# Designing a nanobody against Sphingobium plastocyanin

The target is plastocyanin from Sphingobium, possibly a single domain of it. Its binding site combines the strand residues T64, H71, D73 and Y93 with the loop residues K66, Q68, V95, Y96 and P98.

Target sequence: MGRFQSLATAIAGAALLAPPPAGATPRGHVVVIANMKFGPVPPHLKAGDTIIWINKDIIRHTATAKDQTFHVDLPPGGSGKTVVPGPGRHAFYCVYHPTMTGLLSASK

Starting nanobody: QVQLQESGGGLVQPGGSLRLSCAASGSGVRIILLGWYRQAPGKQREQVATINDVGVTDYADSVKGRFTISRDNAKNTVYLQMNSLKPEDTAVYYCNALTVDRGGRSAASWGQGTQVTVSS

The two are predicted to dock like this:
Amino acid sequence: MGRFQSLATAIAGAALLAPPPAGATPRGHVVVIANMKFGPVPPHLKAGDTIIWINKDIIRHTATAKDQTFHVDLPPGGSGKTVVPGPGRHAFYCVYHPTMTGLLSASK
Amino acid sequence: QVQLQESGGGLVQPGGSLRLSCAASGSGVRIILLGWYRQAPGKQREQVATINDVGVTDYADSVKGRFTISRDNAKNTVYLQMNSLKPEDTAVYYCNALTVDRGGRSAASWGQGTQVTVSS
């Protein structure tokens, strides 16, 4: 009988000592948040790639998947990273502005 | 890290009411979202209701008007008042917390779940 205690799977943004070697790096993708909207999400994301979220608004946002496969808190003017989840369509939103929504589609 | 303790589940007749509670505890993190998910047998876990650290709520369409989420910030406790319960509300209900630590790292935590059964 498993008692589920969620381990933090957050990717620490500090103290990265060295980048991965060239040619072995998962792809990085940028999503810009401005004017209370998520900008375009790239259409050909692969599971394991990185999304870099850039909050250009002067208010706090999040990018939070409804299925809880990713989440990032984004202070005003800040940025953060998530990992592209497994294959499928992942609706996401800002928890402070639930009508601010987006869709992330991932493949293997 | 955050620990979540759920209570309030049980067996209730259709049209009845239950109130779920979830106390959140932990140090070194700020809780920005608390909420409830549910999973019925053979179904995917689904979001039911959430409330953020400034009181903004979000509800699944299937529960709007029947369920109310609320939060006691002094106790870091979230409540789900479930009225007009239907058999299709039968599920294990999980408390969920989204936290941020001082380094800006986000994490999700889950409770053990509490069974809600709506049956004659």

Numbering is sequential along each chain, with no antibody scheme. All structures, and all gains or losses in binding, are computed rather than measured. Every mutation is in the binder, and each variant is built on and compared with the best design so far.

## L98->Y

Problem: Will the target be bound less tightly after L98->Y?

Solution: Yes, far less tightly, by prediction. Binder L98, in CDR3, rests against target H71. With tyrosine, no reliable pose emerges, perhaps because the larger ring does not fit.

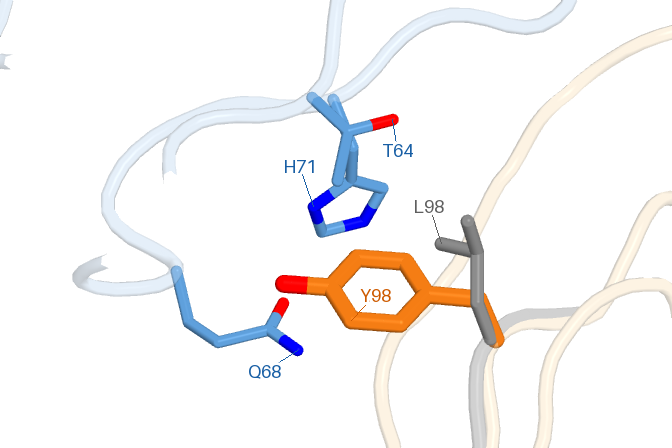
L98->Y on the earlier pose near target T64, Q68 and H71, with the old side chain gray, the new one orange and target residues blue. Each close-up shows one of several predicted models, with close polar atoms joined by dashes; the description keeps to bonds found in a majority of the models.

## L33->N and N52->E

Problem: Is L33->N with N52->E an improvement or a regression?

Solution: A large predicted regression. In CDR1, L33 packs on target V95. In CDR2, N52 hydrogen-bonds to that valine's backbone and touches target Y96. The variant has no dependable pose, and either the added polarity or the added charge could be responsible.

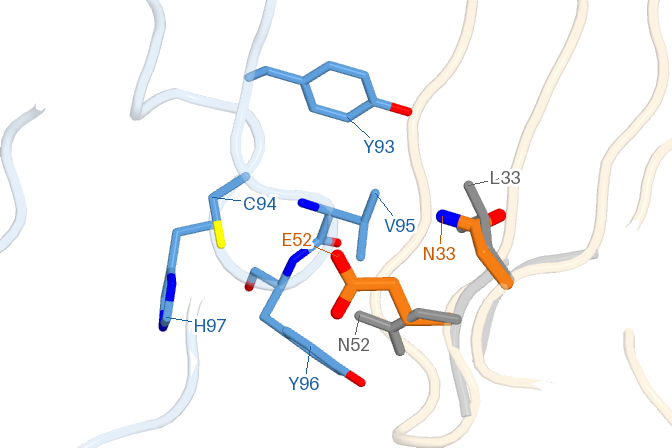
L33->N and N52->E on the earlier pose near target V95 and Y96.

## V100->D

Problem: Could V100->D cost the binder some grip?

Solution: No, the predicted grip tightens, and this becomes the best design so far. V100, in CDR3, has no stable contact, while the aspartate lies near target D73, a like charge. Binder N96 gains packing on target Q68, but the contacts do not clearly explain the benefit.

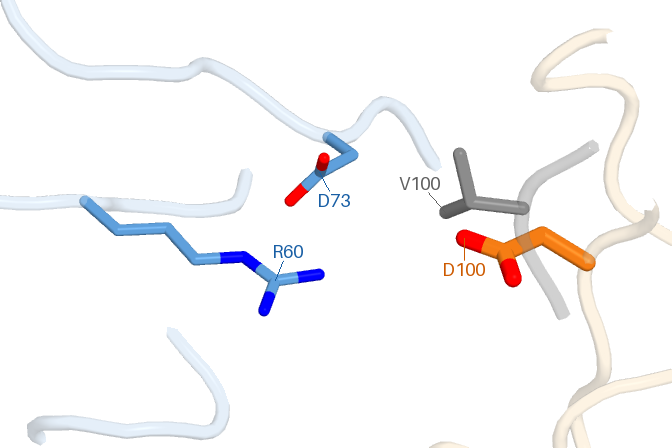
V100->D near target R60 and D73.

## L33->M

Problem: Should we worry that L33->M might wreck binding?

Solution: Yes, binding is predicted to worsen sharply. Methionine is also hydrophobic, yet the model cannot place this variant confidently. Leucine's branched shape may matter against target V95.

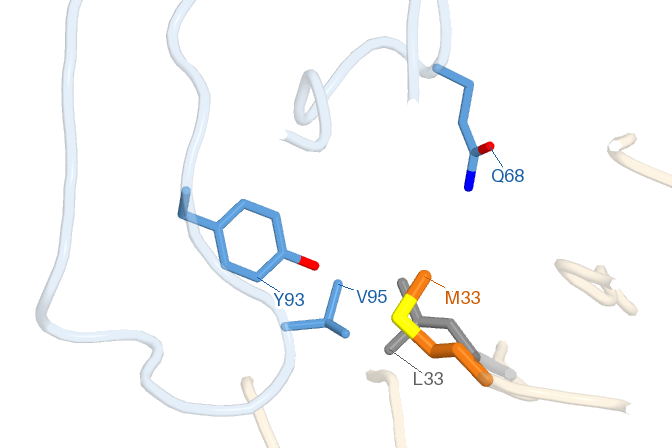
L33->M near target Q68, Y93 and V95.

## N52->H

Problem: Will the target be held less tightly after N52->H?

Solution: Yes, the expected hold is much weaker, and the pose becomes uncertain. A histidine ring may be too bulky for asparagine's place beside target V95 and Y96.

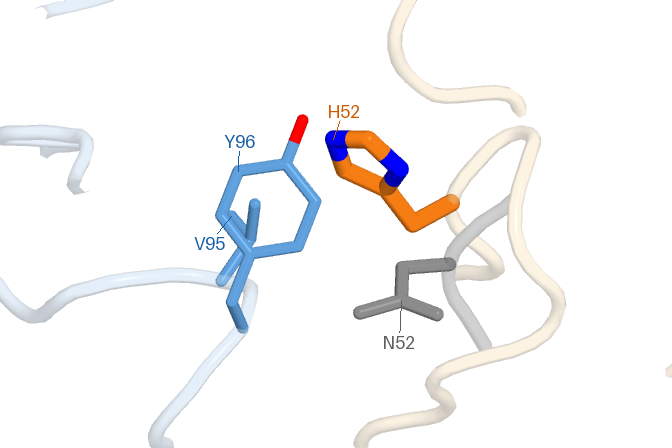
N52->H near target V95 and Y96.

## I32->V and L98->Y

Problem: Is I32->V with L98->Y a step forward or back?

Solution: A long step back in predicted binding. Both I32, in CDR1, and L98 pack on target H71, and no convincing pose remains. L98->Y is harmful alone, so this says little about valine.

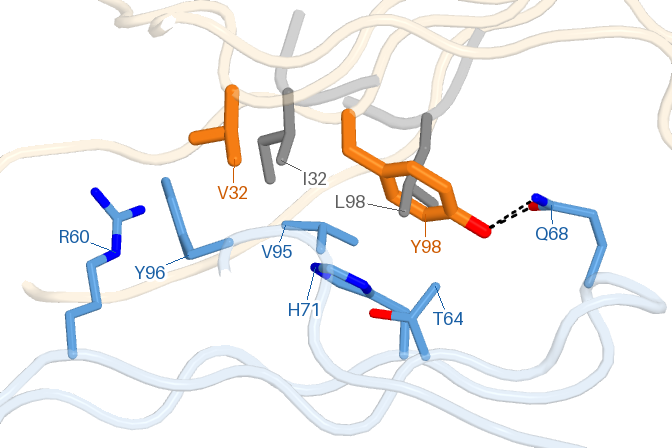
I32->V and L98->Y near target T64, Q68, H71 and V95.

## L98->P

Problem: Could L98->P loosen the binder's grip?

Solution: Yes, the modelled grip loosens greatly, with no trustworthy pose. Proline probably lacks leucine's reach toward target H71 and may also distort CDR3.

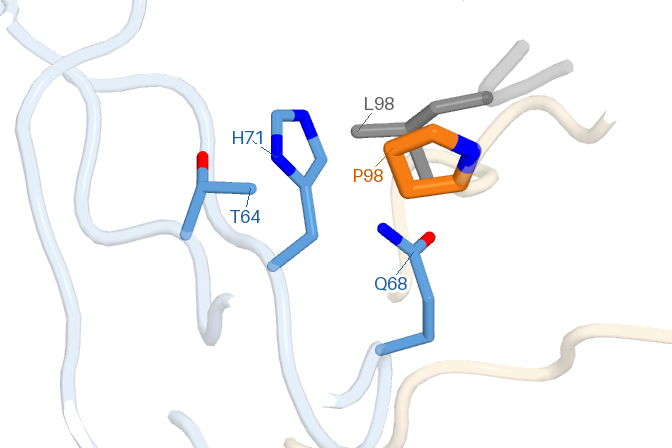
L98->P near target T64, Q68 and H71.

## N52->R and L98->P

Problem: Is there reason to fear for binding with N52->R and L98->P?

Solution: Yes, it is predicted to fall steeply. The mutations replace side chains that touch target V95, Y96 and H71, and the placement is unresolved. The proline alone could account for this.

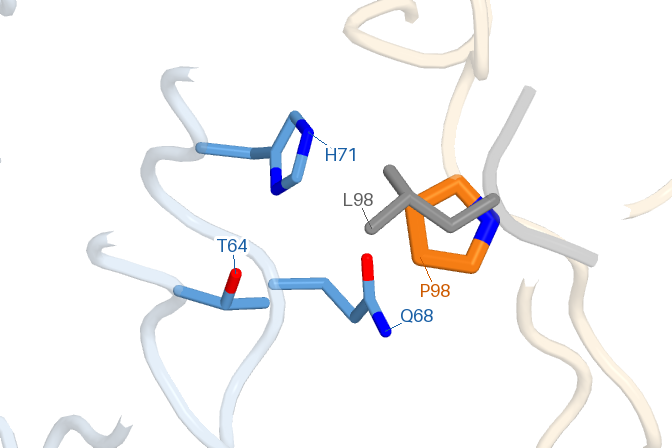
L98->P on the earlier pose near target T64, Q68 and H71.

## T57->F and L98->G

Problem: Will binding be weaker after T57->F and L98->G?

Solution: Yes, far weaker in the prediction, which yields no firm pose. T57, in CDR2, only grazes target P98. Glycine removes the side chain that meets target H71, making it the likelier cause, though neither mutation is isolated.

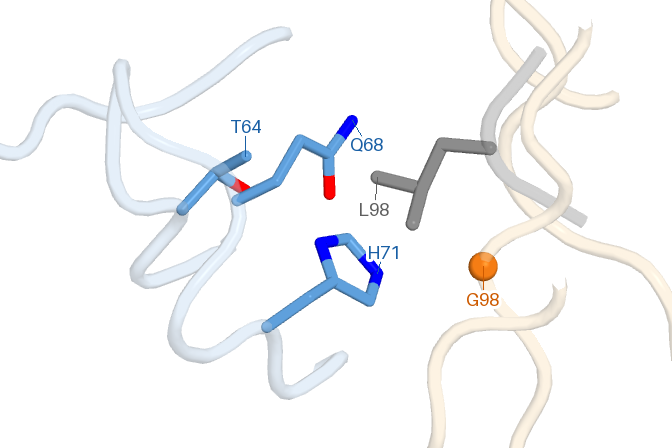
L98->G near target T64, Q68 and H71.

## V54->Y

Problem: Is V54->Y an improvement or a regression?

Solution: A large computed regression. Like valine, the tyrosine packs on target Y96 from CDR2, but the binder shifts. Binder D53 loses its packing on target Y96, as does binder N96 on target Q68. The ring seems to fit only by displacing the interface.

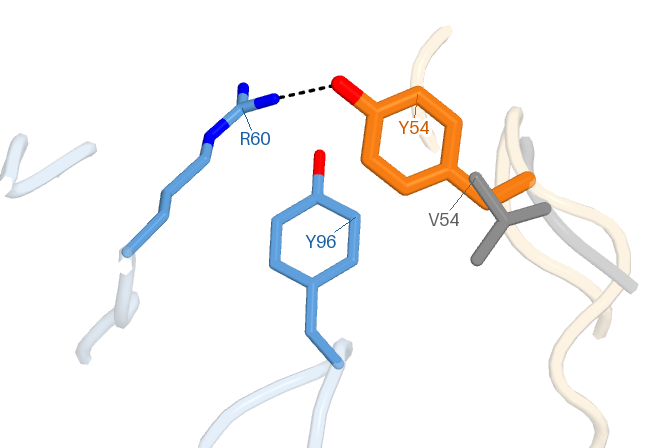
V54->Y near target R60 and Y96.

## D53->E and N96->Y

Problem: Could D53->E with N96->Y cost some grip?

Solution: Yes, much of the predicted grip goes. D53, in CDR2, hydrogen-bonds to target Y96, and binder N96, in CDR3, to target Q68. With both enlarged, no reliable pose is found. Either bond may need a short side chain.

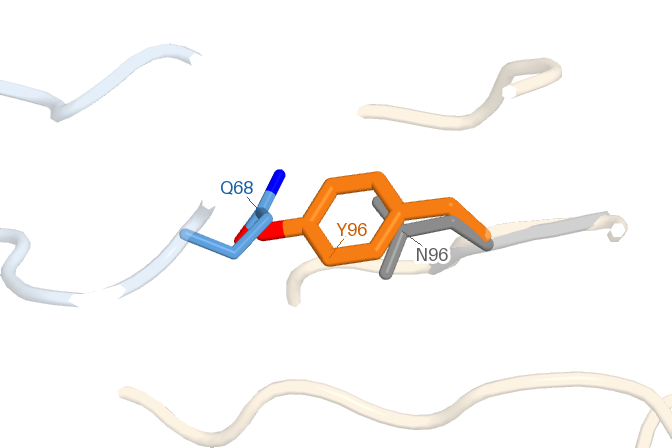
N96->Y on the earlier pose near target Q68.

## D58->N and A107->Y

Problem: Should we worry about D58->N with A107->Y?

Solution: No, they should enhance binding, by prediction, and both are carried forward. In CDR2, N58 keeps aspartate's packing on target P98 but gives up its salt bridge to target K66. Position 107, in CDR3, has no lasting contact before or after. Binder N96 and W110 also lose packing on target Q68, so the contacts leave this gain unexplained.

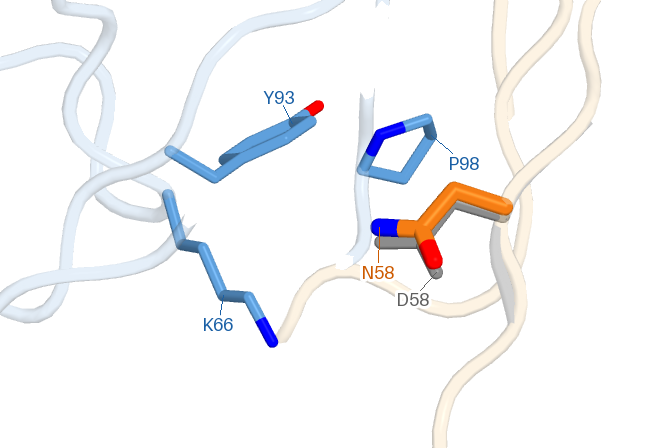
D58->N near target K66, Y93 and P98.

## D53->W and N58->S

Problem: Will the target be bound less tightly after D53->W and N58->S?

Solution: Yes, much less tightly in the model, with no settled pose. Tryptophan cannot accept a hydrogen bond from target Y96 as aspartate can, and serine may fall short of target P98. Their effects cannot be separated.

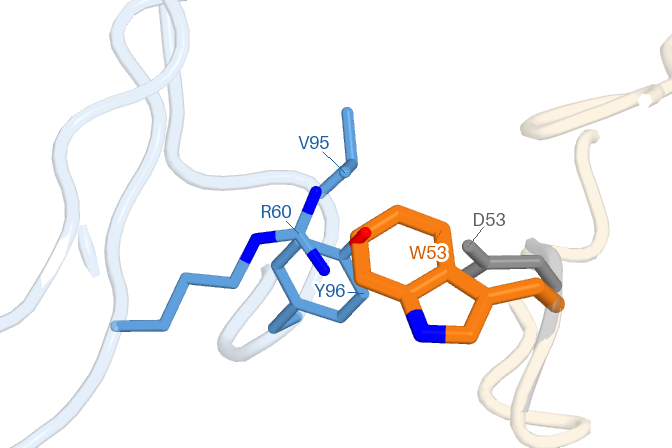
D53->W on the earlier pose near target R60, V95 and Y96.

## L33->V and L98->H

Problem: Does L33->V with L98->H improve on the best design so far or fall behind it?

Solution: It falls far behind in predicted binding and lacks a credible pose. Valine shortens the side chain facing target V95, while histidine puts a polar ring where leucine meets target H71. Either could spoil the fit.

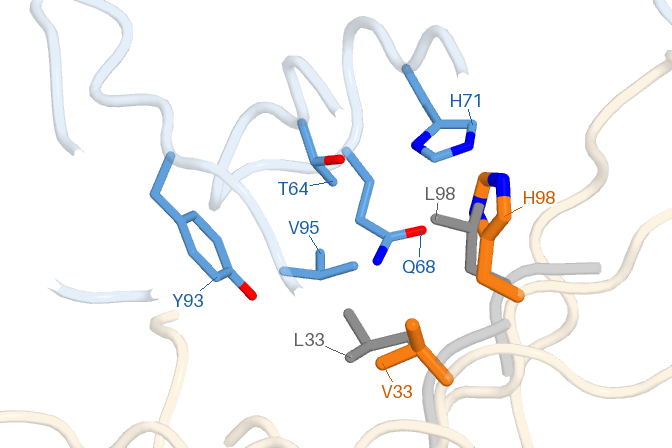
L33->V and L98->H on the earlier pose near target H71, Y93 and V95.

## N52->S and V54->T

Problem: Could N52->S with V54->T weaken the grip?

Solution: No, the computed grip tightens, and both mutations are kept. S52 and T54 still pack on target Y96, although the hydrogen bond to target V95's backbone is lost. Binder V56 now reaches target Y96, W110 regains target Q68, and D100 again lies near target D73. Small side chains may let CDR2 settle around the tyrosine, but the credit belongs to the pair.

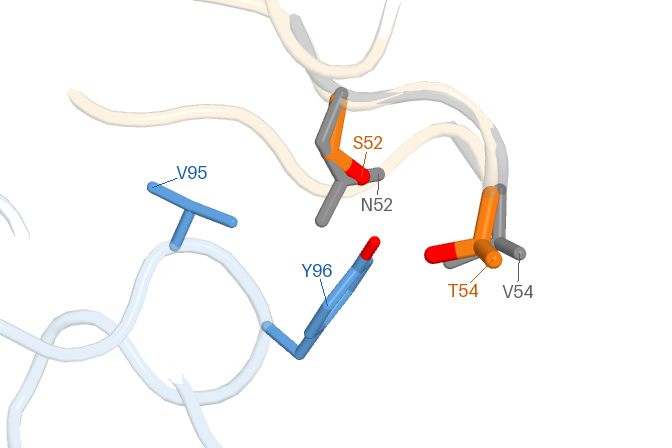
N52->S and V54->T near target V95 and Y96.

## T50->H

Problem: Might T50->H damage binding?

Solution: Yes, binding is predicted to worsen. T50, in CDR2, brushes target Y93, whereas histidine brushes target Q68. Binder Y37 loses its hydrogen bond to Q68, W110 its packing there, and Q47 its packing on Y93. The ring probably crowds these framework contacts.

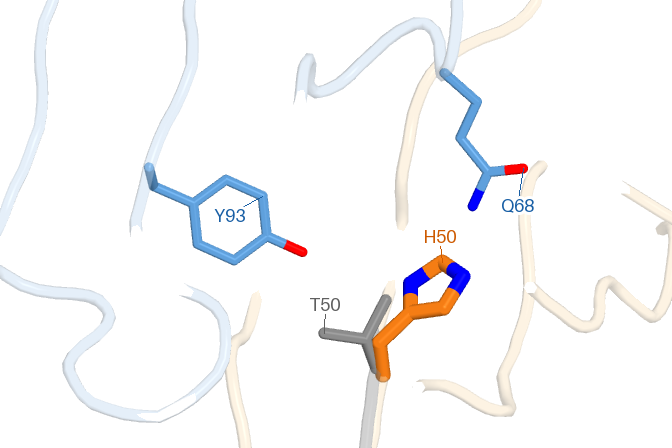
T50->H near target Q68 and Y93.

## L33->R and D53->F

Problem: Will the hold on the target be weaker after L33->R and D53->F?

Solution: Yes, the predicted hold is far weaker, and the pose is undetermined. Arginine brings charge to the hydrophobic contact with target V95, and phenylalanine cannot keep the hydrogen bond to target Y96. Both may contribute.

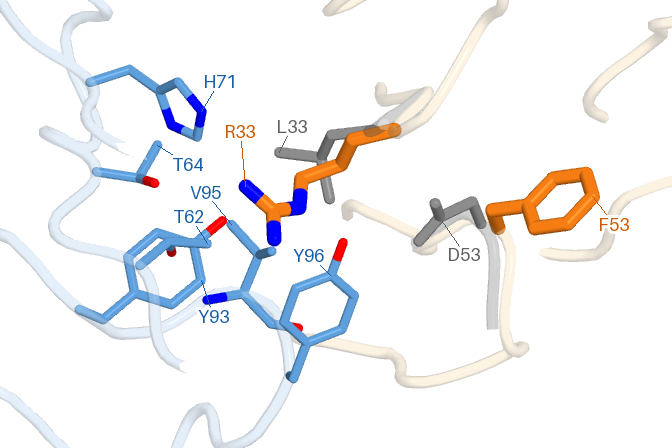
L33->R and D53->F on the earlier pose near target H71, V95 and Y96.

## T50->I and N58->R

Problem: Is T50->I with N58->R an improvement or a regression?

Solution: A large predicted regression. Both new side chains pack on target Y93. R58 trades packing on target P98 for a hydrogen bond to its backbone, but approaches the positive target K66. Binder Y37 and Q47 lose packing on target Q68 and Y93, respectively, and D100 no longer sits near target D73. Repulsion and crowding may outweigh the new contacts.

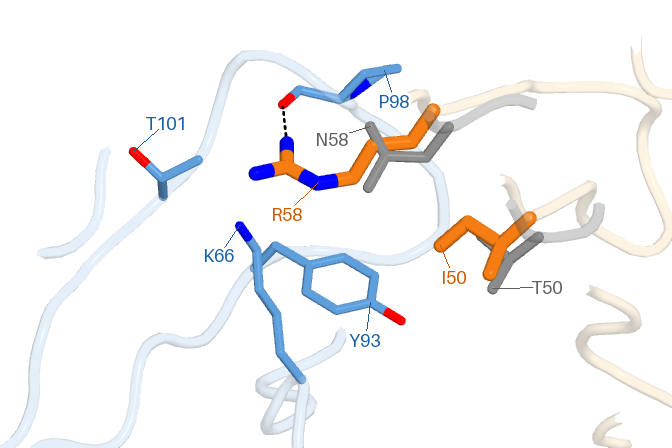
T50->I and N58->R near target K66, Y93 and P98.

## What this target wants from a binder

The best design overall carries N52->S, V54->T, D58->N, V100->D and A107->Y. It is predicted to bind far better than the start, with moderate confidence in its interface.

Final nanobody: QVQLQESGGGLVQPGGSLRLSCAASGSGVRIILLGWYRQAPGKQREQVATISDTGVTNYADSVKGRFTISRDNAKNTVYLQMNSLKPEDTAVYYCNALTDDRGGRSYASWGQGTQVTVSS

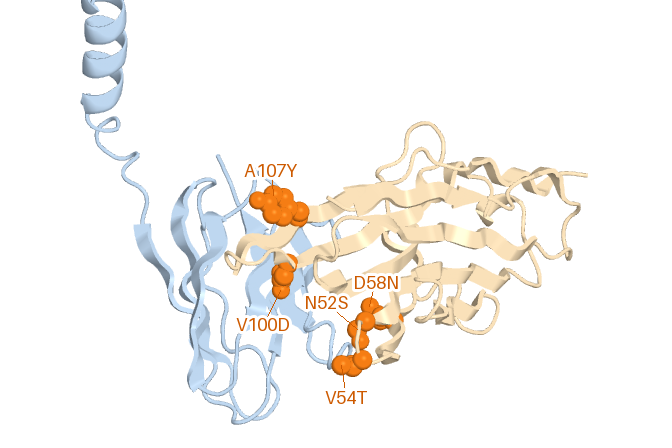
The final complex, with the target pale blue, the binder pale orange and the mutated side chains as orange spheres.

The predictions favor leucine at binder positions 33 and 98, against target V95 and H71. Around target Y96 and P98, they favor a CDR2 of compact side chains: S52, the hydrogen-bonding D53, T54, V56 and a neutral N58.

Binder Y37 and N96 hydrogen-bond to target Q68, and W110 packs on it. Y37 also bonds to target K66's backbone, Q47 to target Y93, and S106 touches target H71. Of these binder residues, only N96 is varied, and never alone, so their importance is inferred from contacts. D100 is favored for unclear reasons, and Y107 only in company with N58.

The predictions argue against replacing either leucine, putting rings at binder positions 50, 52 or 54 and, less certainly, enlarging D53 or placing positive charge near target K66.